Sequence variants of a minibinder against phosphodeoxyriboaldolase

The target was phosphodeoxyriboaldolase from Dikarya.

Target sequence: MMGKGRYDAAAACVKPYAVTLGLEALEGTSVKVCPVIGFPAGNSTTAVKVFEAAEAVKEGVHEVDMVINIGKASSGDWDYVTEEIQQINNTVTSGGAILKVIFETDYLQDSDIIRLCEICSTLDVAFVKTSTGYGFTKQPNGMYNYDGATDHNLKLMRQYSSEKVQVKAAGGIRTLDDLLRVRALGVTRVGVTATKEILQEAVKRGIGKEPKEVEVEIL

Starting binder sequence: SDDRNLRMFLFVLMALIEKPVEFELDFRNQVIRVLLFGVKSRRDRREVIRKVEAIRGEIEANGVKVEIH

A model of the two together, with the target as the first chain:
């Protein structure tokens, strides 16, 4: 018996495609929301983070991000860090969602990053991320999370995470070469903003051997 | 294994949409996610959705899934 897949109850408060497409084109698609637990500093208590995760899962989200307690990680309180990730991962996965753990690597040493990768691998966390993806706005007067040190951190995260733990790079992808570089580091998800540089580079490299009416109209 | 179609259709979508829209590429599952979070105008959101839906069939026929978030 072949039935349809499960319908997702993603962020129903906004249904823009329903306004545009009518009623039937929505089958098999959904709007997904990924809340960030403990944003921005990660210093709320474990109990608060668990409550936030539980509420998000009750609302039907498919993915939850969390920020680690940066202070606990940098001070070496790995029992605290492990227990917190375990409780949140249990809450999130019990609700049928996946957890992504944000390290905030700018505040961590290599040994801390390695230890977090090992913890997340042991706890079977779905993803590890370098930052929240808001790095361009989070530090308006400081360093961005995706300079040369970010490549180093992605290499560490891929090397010290089990194969089933995925690595996501978010922010800082400004060119096709950036995209290819982070992919070569073993990243399986990448956040990309449409920029003029990416579009111009794609045209320069001859992307679009197929019918390109849309691209031709743009160029 | 082969990310070529994923990259190609990302650029096609960017060219079609022509707005500063966020995307997420999922290489393992071969998914392009179009993220409407930063698109504040209801008119602009509808236009992005319309453009994505106009090409979804071609993208998915080539082994790439498209999601709107």
């Amino acid at each position: 018996m072949m039935g349809k897949g499960r319908y997702d109850a993603a962020a129903a408060c906004v249904k823009p495609y329903a306004v545009t497409l009518g009623l039937e084109a929505l089958e098999g698609t959904s709007v997904k929301v990924c809340p960030v637990i403990g944003f921005p500093a990660g210093n709320s208590t474990t109990a608060v983070k668990v409550f936030e995760a539980a509420e998000a899962v009750k609302e039907g989200v498919h993915e939850v991000d969390m920020v680690i307690n940066i202070g606990k990680a940098s001070s070496g309180d790995w029992d605290y860090v492990t227990e917190e990730i375990q409780q949140i991962n249990n809450t999130v996965t019990s609700g049928g969602a996946i957890l992504k753990v944000i390290f905030e690597t700018d505040y961590l040493q290599d040994s801390d990053i390695i230890r977090l990768c090992e913890i997340c691998s042991t706890l079977d966390v779905a993803f590890v991320k370098t930052s929240t993806g808001y790095g361009f706005t989070k530090q308006p007067n400081g360093m961005y999370n995706y300079d040369g040190a970010t490549d180093h951190n992605l290499k560490l995260m891929r090397q010290y995470s089990s194969e089933k733990v995925q690595v996501k790079a978010a922010g800082g992808i400004r060119t096709l070469d950036d995209l290819l570089r982070v992919r070569a580091l073993g990243v399986t998800r990448v956040g990309v903003t449409a920029t003029k540089e990416i579009l111009q580079e794609a045209v320069k490299r001859g992307i679009g051997k197929e019918p390109k009416e849309v691209e031709v109209e743009i160029l | 294994s082969d990310d070529r179609n994923l990259r190609m259709f990302l650029f096609v979508l960017m060219a079609l949409i022509e707005k500063p829209v966020e995307f997420e590429l999922d290489f393992r599952n071969q998914v392009i996610r179009v993220l409407l979070f930063g698109v504040k105008s209801r008119r602009d959101r509808r236009e992005v959705i319309r453009k994505v839906e106009a090409i979804r069939g071609e993208i998915e026929a080539n082994g790439v899934k498209v999601e709107i978030h």

All structures and effects on binding were a model's predictions of the interface, not measurements.

1. The mutation I49F, in the binder's second helix, made the modelled interaction weaker than that of the starting sequence. I49 had made no lasting contact with the target, and with F49 the binder could not be placed with confidence. No lost contact at this position explained the result, although the larger aromatic ring may have disturbed the binder's own packing. The starting design remained the parent sequence.

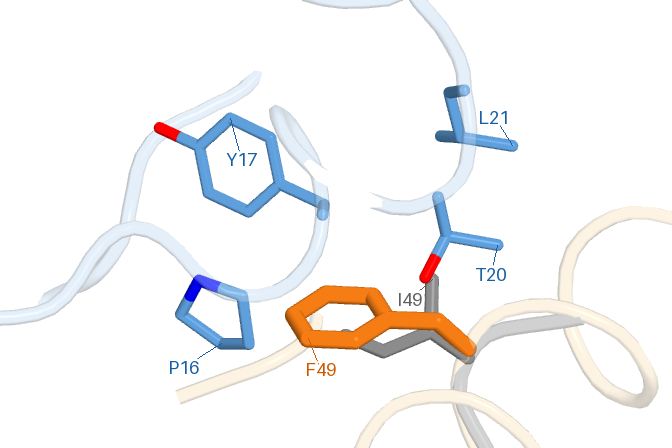
I49F overlaid on the parent's pose near target P16, Y17, T20 and L21, with the old side chain in gray, the new one in orange and target residues in blue. The close-ups each come from a single predicted structure, whose polar contacts are dashed; a bond that most other predictions lack is treated as absent in the text.

2. With M8R, in the first helix, computed binding went up. M8 had only grazed target I207 and K212, and R8 had no consistent partner. The binder shifted, however, and its F11, F23 and F37 gained packing against target E201, A194 and Y134, respectively. The benefit therefore seemed indirect, perhaps because arginine suited a partly exposed site better than a methionine with little to rest against. M8R was carried into the parent sequence.

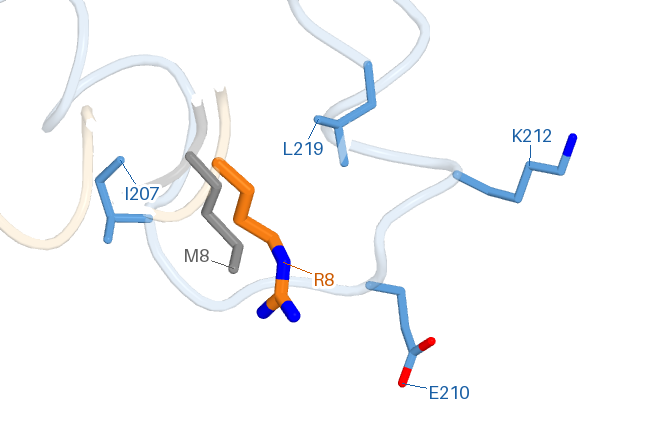
M8R with target I207, E210, K212 and L219.

3. R4N/H69L left the modelled interface about as good as the parent's. In the first helix, R4 had formed a salt bridge with target E215 and lain against E215 and L219, and the shorter, neutral asparagine kept none of this. In the third strand, leucine gave up the marginal contact of H69 with target K32. Binder E22 also lost its hydrogen bond and packing with target T193. The contacts did not explain why these losses carried no net cost, and neither mutation was kept.

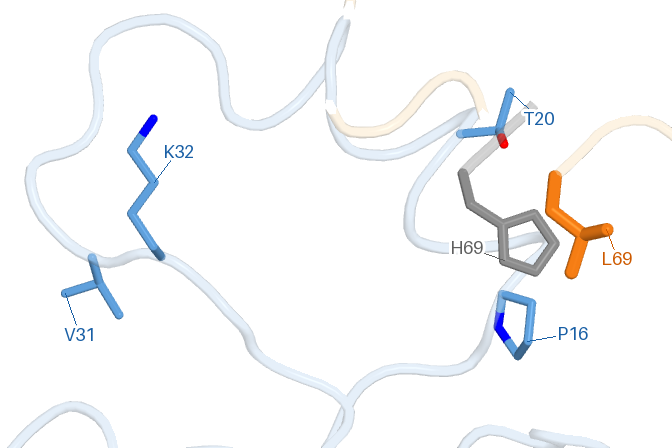
H69L with target P16, T20, V31 and K32.

4. The variant R45L/I68Q was far less likely to bind, by the model. R45, in the second helix, had rested against target Y7, whereas I68, in the third strand, had no regular target partner. The variant had no reliable binding position, so its new contacts could not be read. Either the change beside target Y7 or a polar glutamine unsettling the binder's sheet could have been responsible. The parent sequence was retained.

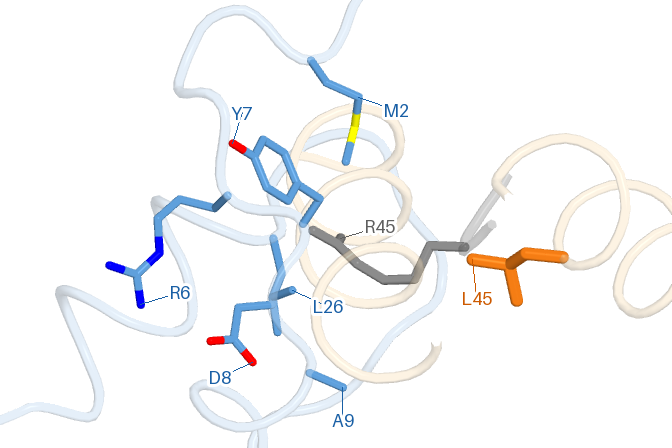
R45L overlaid on the parent's pose near target R6, Y7, D8 and A9.

5. R33Y, in the second strand, was predicted to be harmless but brought no gain. R33 had held its positive charge close to target R189, and tyrosine replaced this potential repulsion with packing against the same residue. As the binder moved, its R28 gained a hydrogen bond to the backbone of target E163 but approached the like-charged target R158, and its V21 lost a backbone hydrogen bond to target A194. These gains and losses may have cancelled. The mutation was not adopted.

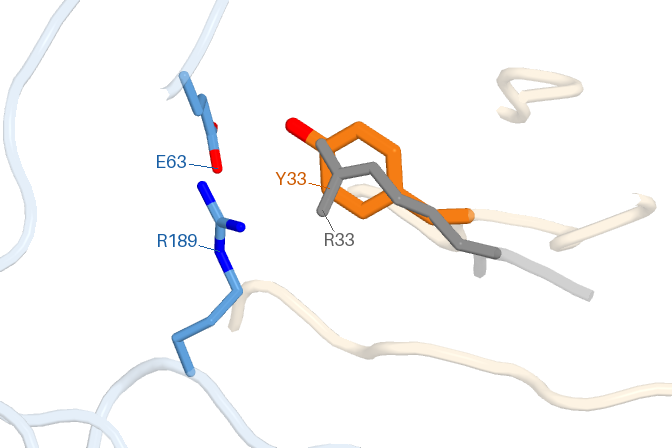
R33Y with target E63 and R189.

6. Computed binding was essentially unchanged by V39I. Neither valine nor the slightly larger isoleucine engaged the target from this loop position, consistent with a conservative change away from the contact surface. In the shifted pose, binder L25 gained packing with target V190, while binder F11, F23 and F37 lost the contacts that had appeared with M8R. The parent sequence kept V39.

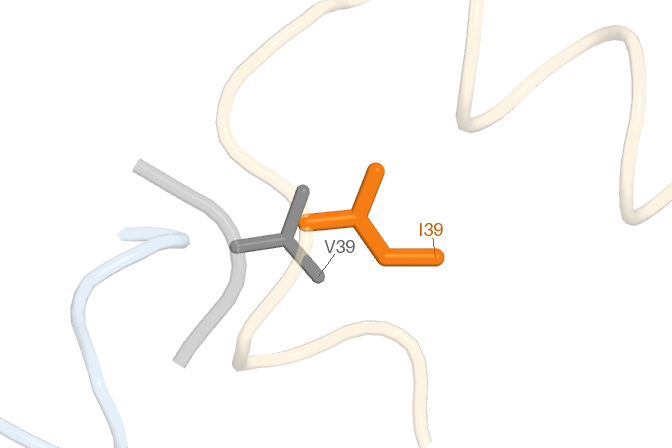
V39I, with no target residue near enough to be drawn.

7. R8W/R28N made the modelled interaction neither appreciably stronger nor weaker. Unlike R8, the large tryptophan ring found hydrophobic partners in target I207 and V214. In the loop after the first strand, R28 had only brushed target K164, Q166 and T188, whereas N28 hydrogen-bonded to Q166 and sat against T188. The added contacts thus gave no net advantage, although opposing effects of the two mutations could not be excluded. The pair was set aside.

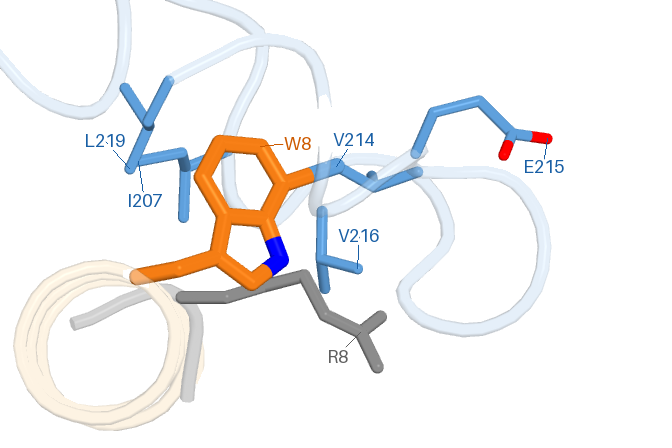
R8W with target I207, V214, E215, V216 and L219.

8. The modelled interface deteriorated sharply with F23G/H69D. F23, in the first strand, had paired its backbone with target V192 and packed against target A194, while H69 had lain at the edge of contact with target K32. No dependable pose was obtained for the variant. Glycine removes the ring and tends to destabilize a strand, so F23G was a plausible cause, but its effect was not separated from that of H69D. Both mutations were discarded.

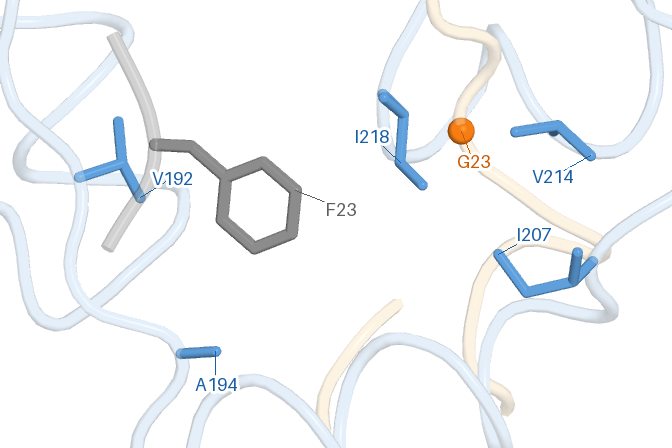
F23G overlaid on the parent's pose near target V192, A194, I207, V214 and I218.

9. R33I was predicted to be very harmful. It removed the positive charge beside target R189, yet the binder no longer took up a well-defined position. Because tyrosine had been tolerated here, loss of the charge alone was an unlikely cause. The site may need the reach of arginine or tyrosine, or may accommodate a side chain branched close to the backbone poorly. R33 stayed in the parent sequence.

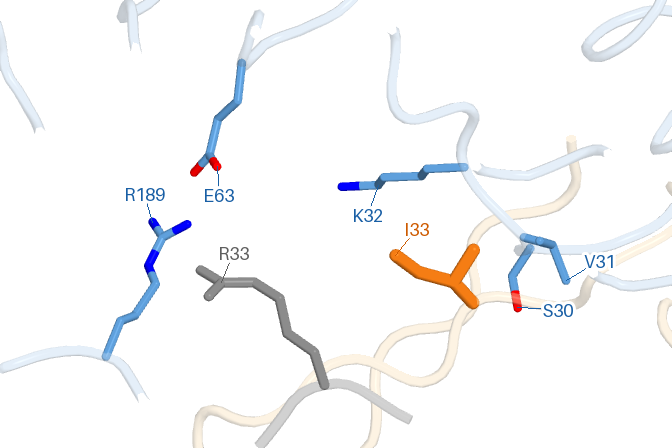
R33I overlaid on the parent's pose near target S30, V31, K32, E63 and R189.

10. With R4N alone, computed binding went down. Asparagine again gave up the salt bridge to target E215 and the packing with E215 and L219, and binder R7 slipped off target L179. Losing the charge pair may have contributed, but the same mutation had been tolerated alongside H69L in variant 3, so its cost appeared to depend on context. It was not carried forward.

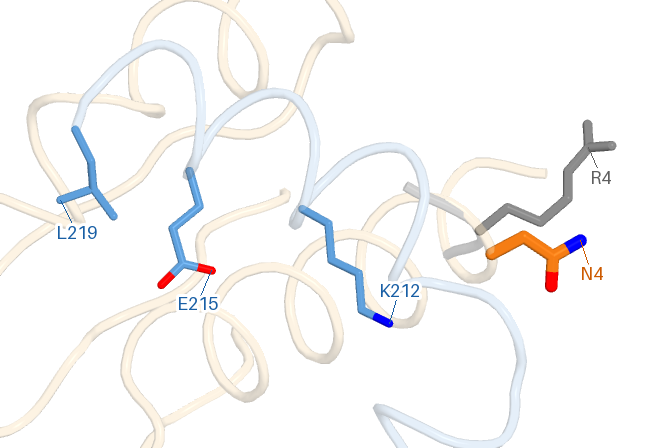
R4N with target K212, E215 and L219.

11. The loop mutation R28T weakened the modelled interaction. Threonine formed a hydrogen bond to target Q166 in place of the glancing contacts of arginine, while binder E22 lost its hydrogen bond to target T193 and binder F11 left target E201. Both losses had also occurred without penalty in variant 3, so they did not fully explain the decline. A branched threonine may have fitted this loop less well than arginine or the asparagine of variant 7. The parent sequence was unchanged.

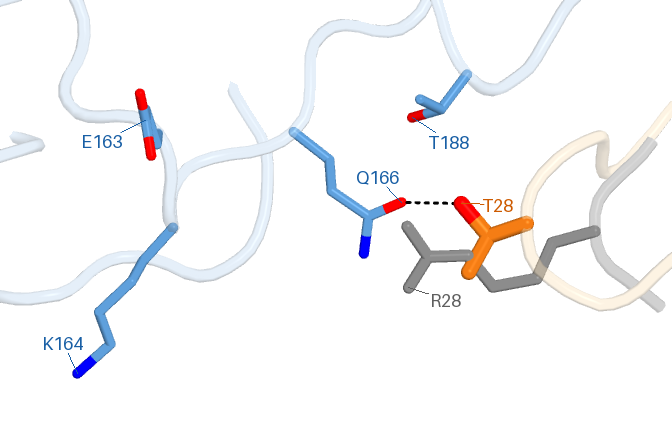
R28T with target E163, K164, Q166 and T188.

12. The D3W variant was about as likely to bind as the parent, by the model. Near the start of the first helix, D3 had formed a salt bridge with target R183, and tryptophan instead lay across target L179, L180 and R183. Binder R7 moved off those two leucines and onto target I207. Nonpolar packing thus appeared to substitute for the charge pair without improving on it, and D3 was retained.

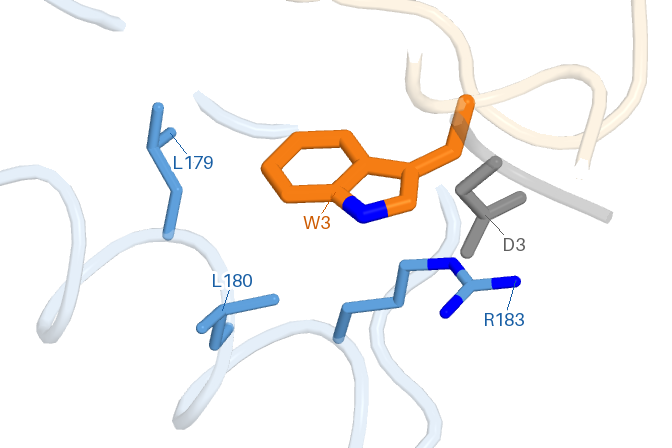
D3W with target L179, L180 and R183.

13. Computed binding fell steeply with E24W/K40F. Binder E24, in the first strand, had packed against and formed salt bridges with target K168 and R189, whereas the loop residue K40 had no persistent target contact. The variant's placement was too uncertain to assign new contacts. Putting a bulky, neutral ring beside two basic residues was the likelier cause, although K40F could also have contributed. Neither mutation entered the parent sequence.

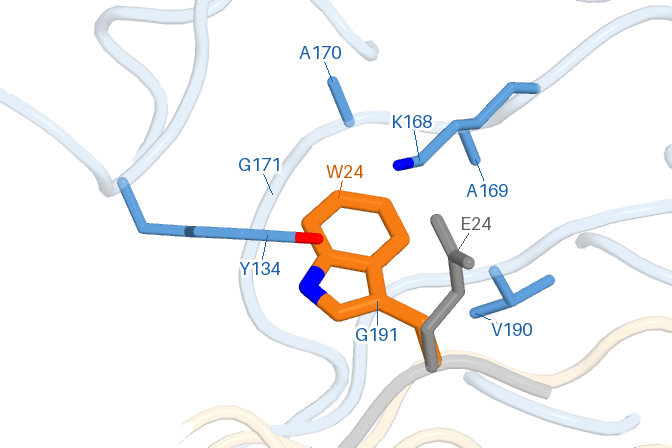
E24W overlaid on the parent's pose near target Y134, K168, V190 and G191.

14. The modelled interface improved with V12K, in the first helix. V12 had rested on target I207, whereas lysine made no stable contact. Binder R7 and F11 also lost packing with target L179 and E201, respectively, so the contacts did not account for the gain. Lysine favors a helix more than valine does and tolerates solvent well, which may have helped the binder's own structure. V12K joined M8R in the parent sequence.

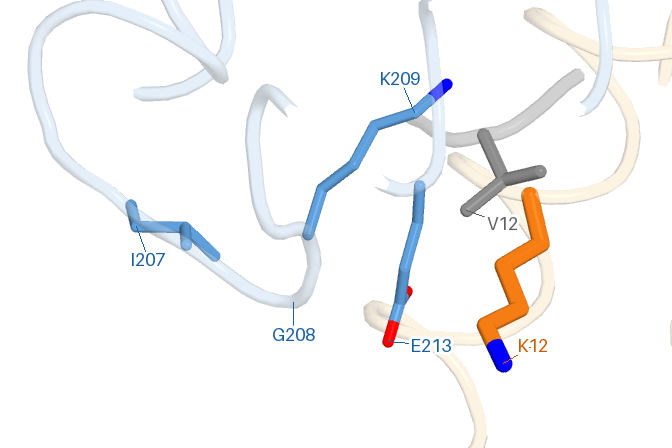
V12K with target I207, G208, K209 and E213.

15. R7Y/L16K, both in the first helix, made the modelled interaction much stronger. Binder R7 had leaned on target L180, and the tyrosine covered both L179 and L180, a nonpolar patch suited to an aromatic ring. Binder L16 had scarcely reached target E217, and K16 had no fixed partner. Elsewhere, binder L25 gained packing with target V190 and V192, while binder L36 left target V31. Better coverage of the leucines and a more polar helix surface could each have helped, but neither mutation was tested alone. Both were kept.

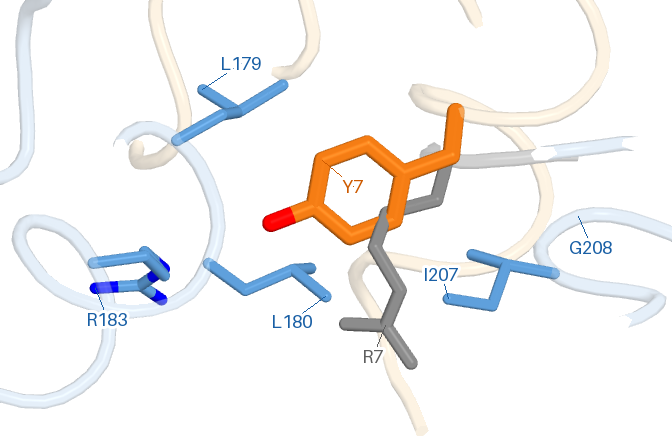
R7Y with target L179, L180, R183, I207 and G208.

The best-ranked design carried R7Y/M8R/V12K/L16K. Its interface was modelled with confidence, and its predicted binding was far better than that of the starting sequence.

Final binder sequence: SDDRNLYRFLFKLMAKIEKPVEFELDFRNQVIRVLLFGVKSRRDRREVIRKVEAIRGEIEANGVKVEIH

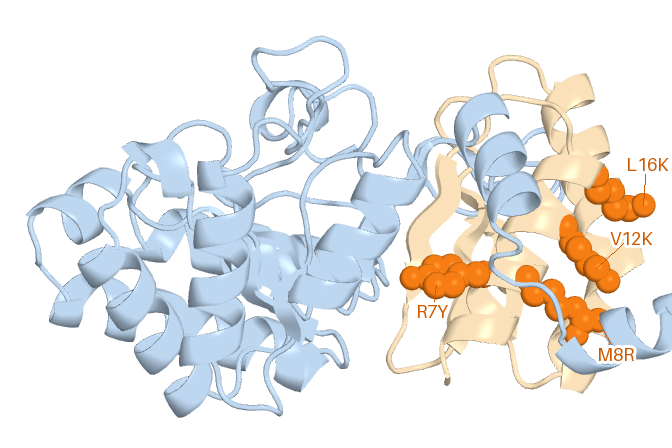
The final complex, with the target in pale blue, the binder in pale orange and the side chains changed by R7Y/M8R/V12K/L16K as orange spheres.

Overall, the predictions favored a binder that paired a strand with the target and laid a helix over the adjoining hydrophobic surface. Binder V21, F23, L25 and F27 made backbone hydrogen bonds to target A194, V192, V190 and T188, respectively, with F23, L25 and F27 also supplying nonpolar packing. The intervening binder positions were acidic: E22 hydrogen-bonded to target T193, E24 paired with target K168 and R189, and D26 paired with target R189. On the helix, binder Y7 covered target L179 and L180, F11 lay against target I198, L199, A202 and I207, and M14 met target A194 and I198. Binder position 3, beside target R183, accepted either aspartate or tryptophan.

Around this core, the predictions favored basic residues at binder positions 8 and 12, and lysine at 16 in combination with Y7. They disfavored phenylalanine at 49, isoleucine at 33, threonine at 28 and, on its own, asparagine at 4. The paired mutations argued for caution in removing the ring at binder position 23, replacing the acid at 24, or altering R45 and I68 together. Additional contacts alone did not reliably raise computed binding, and the favored designs preserved the strand pairing, its salt bridges and the hydrophobic face of the helix.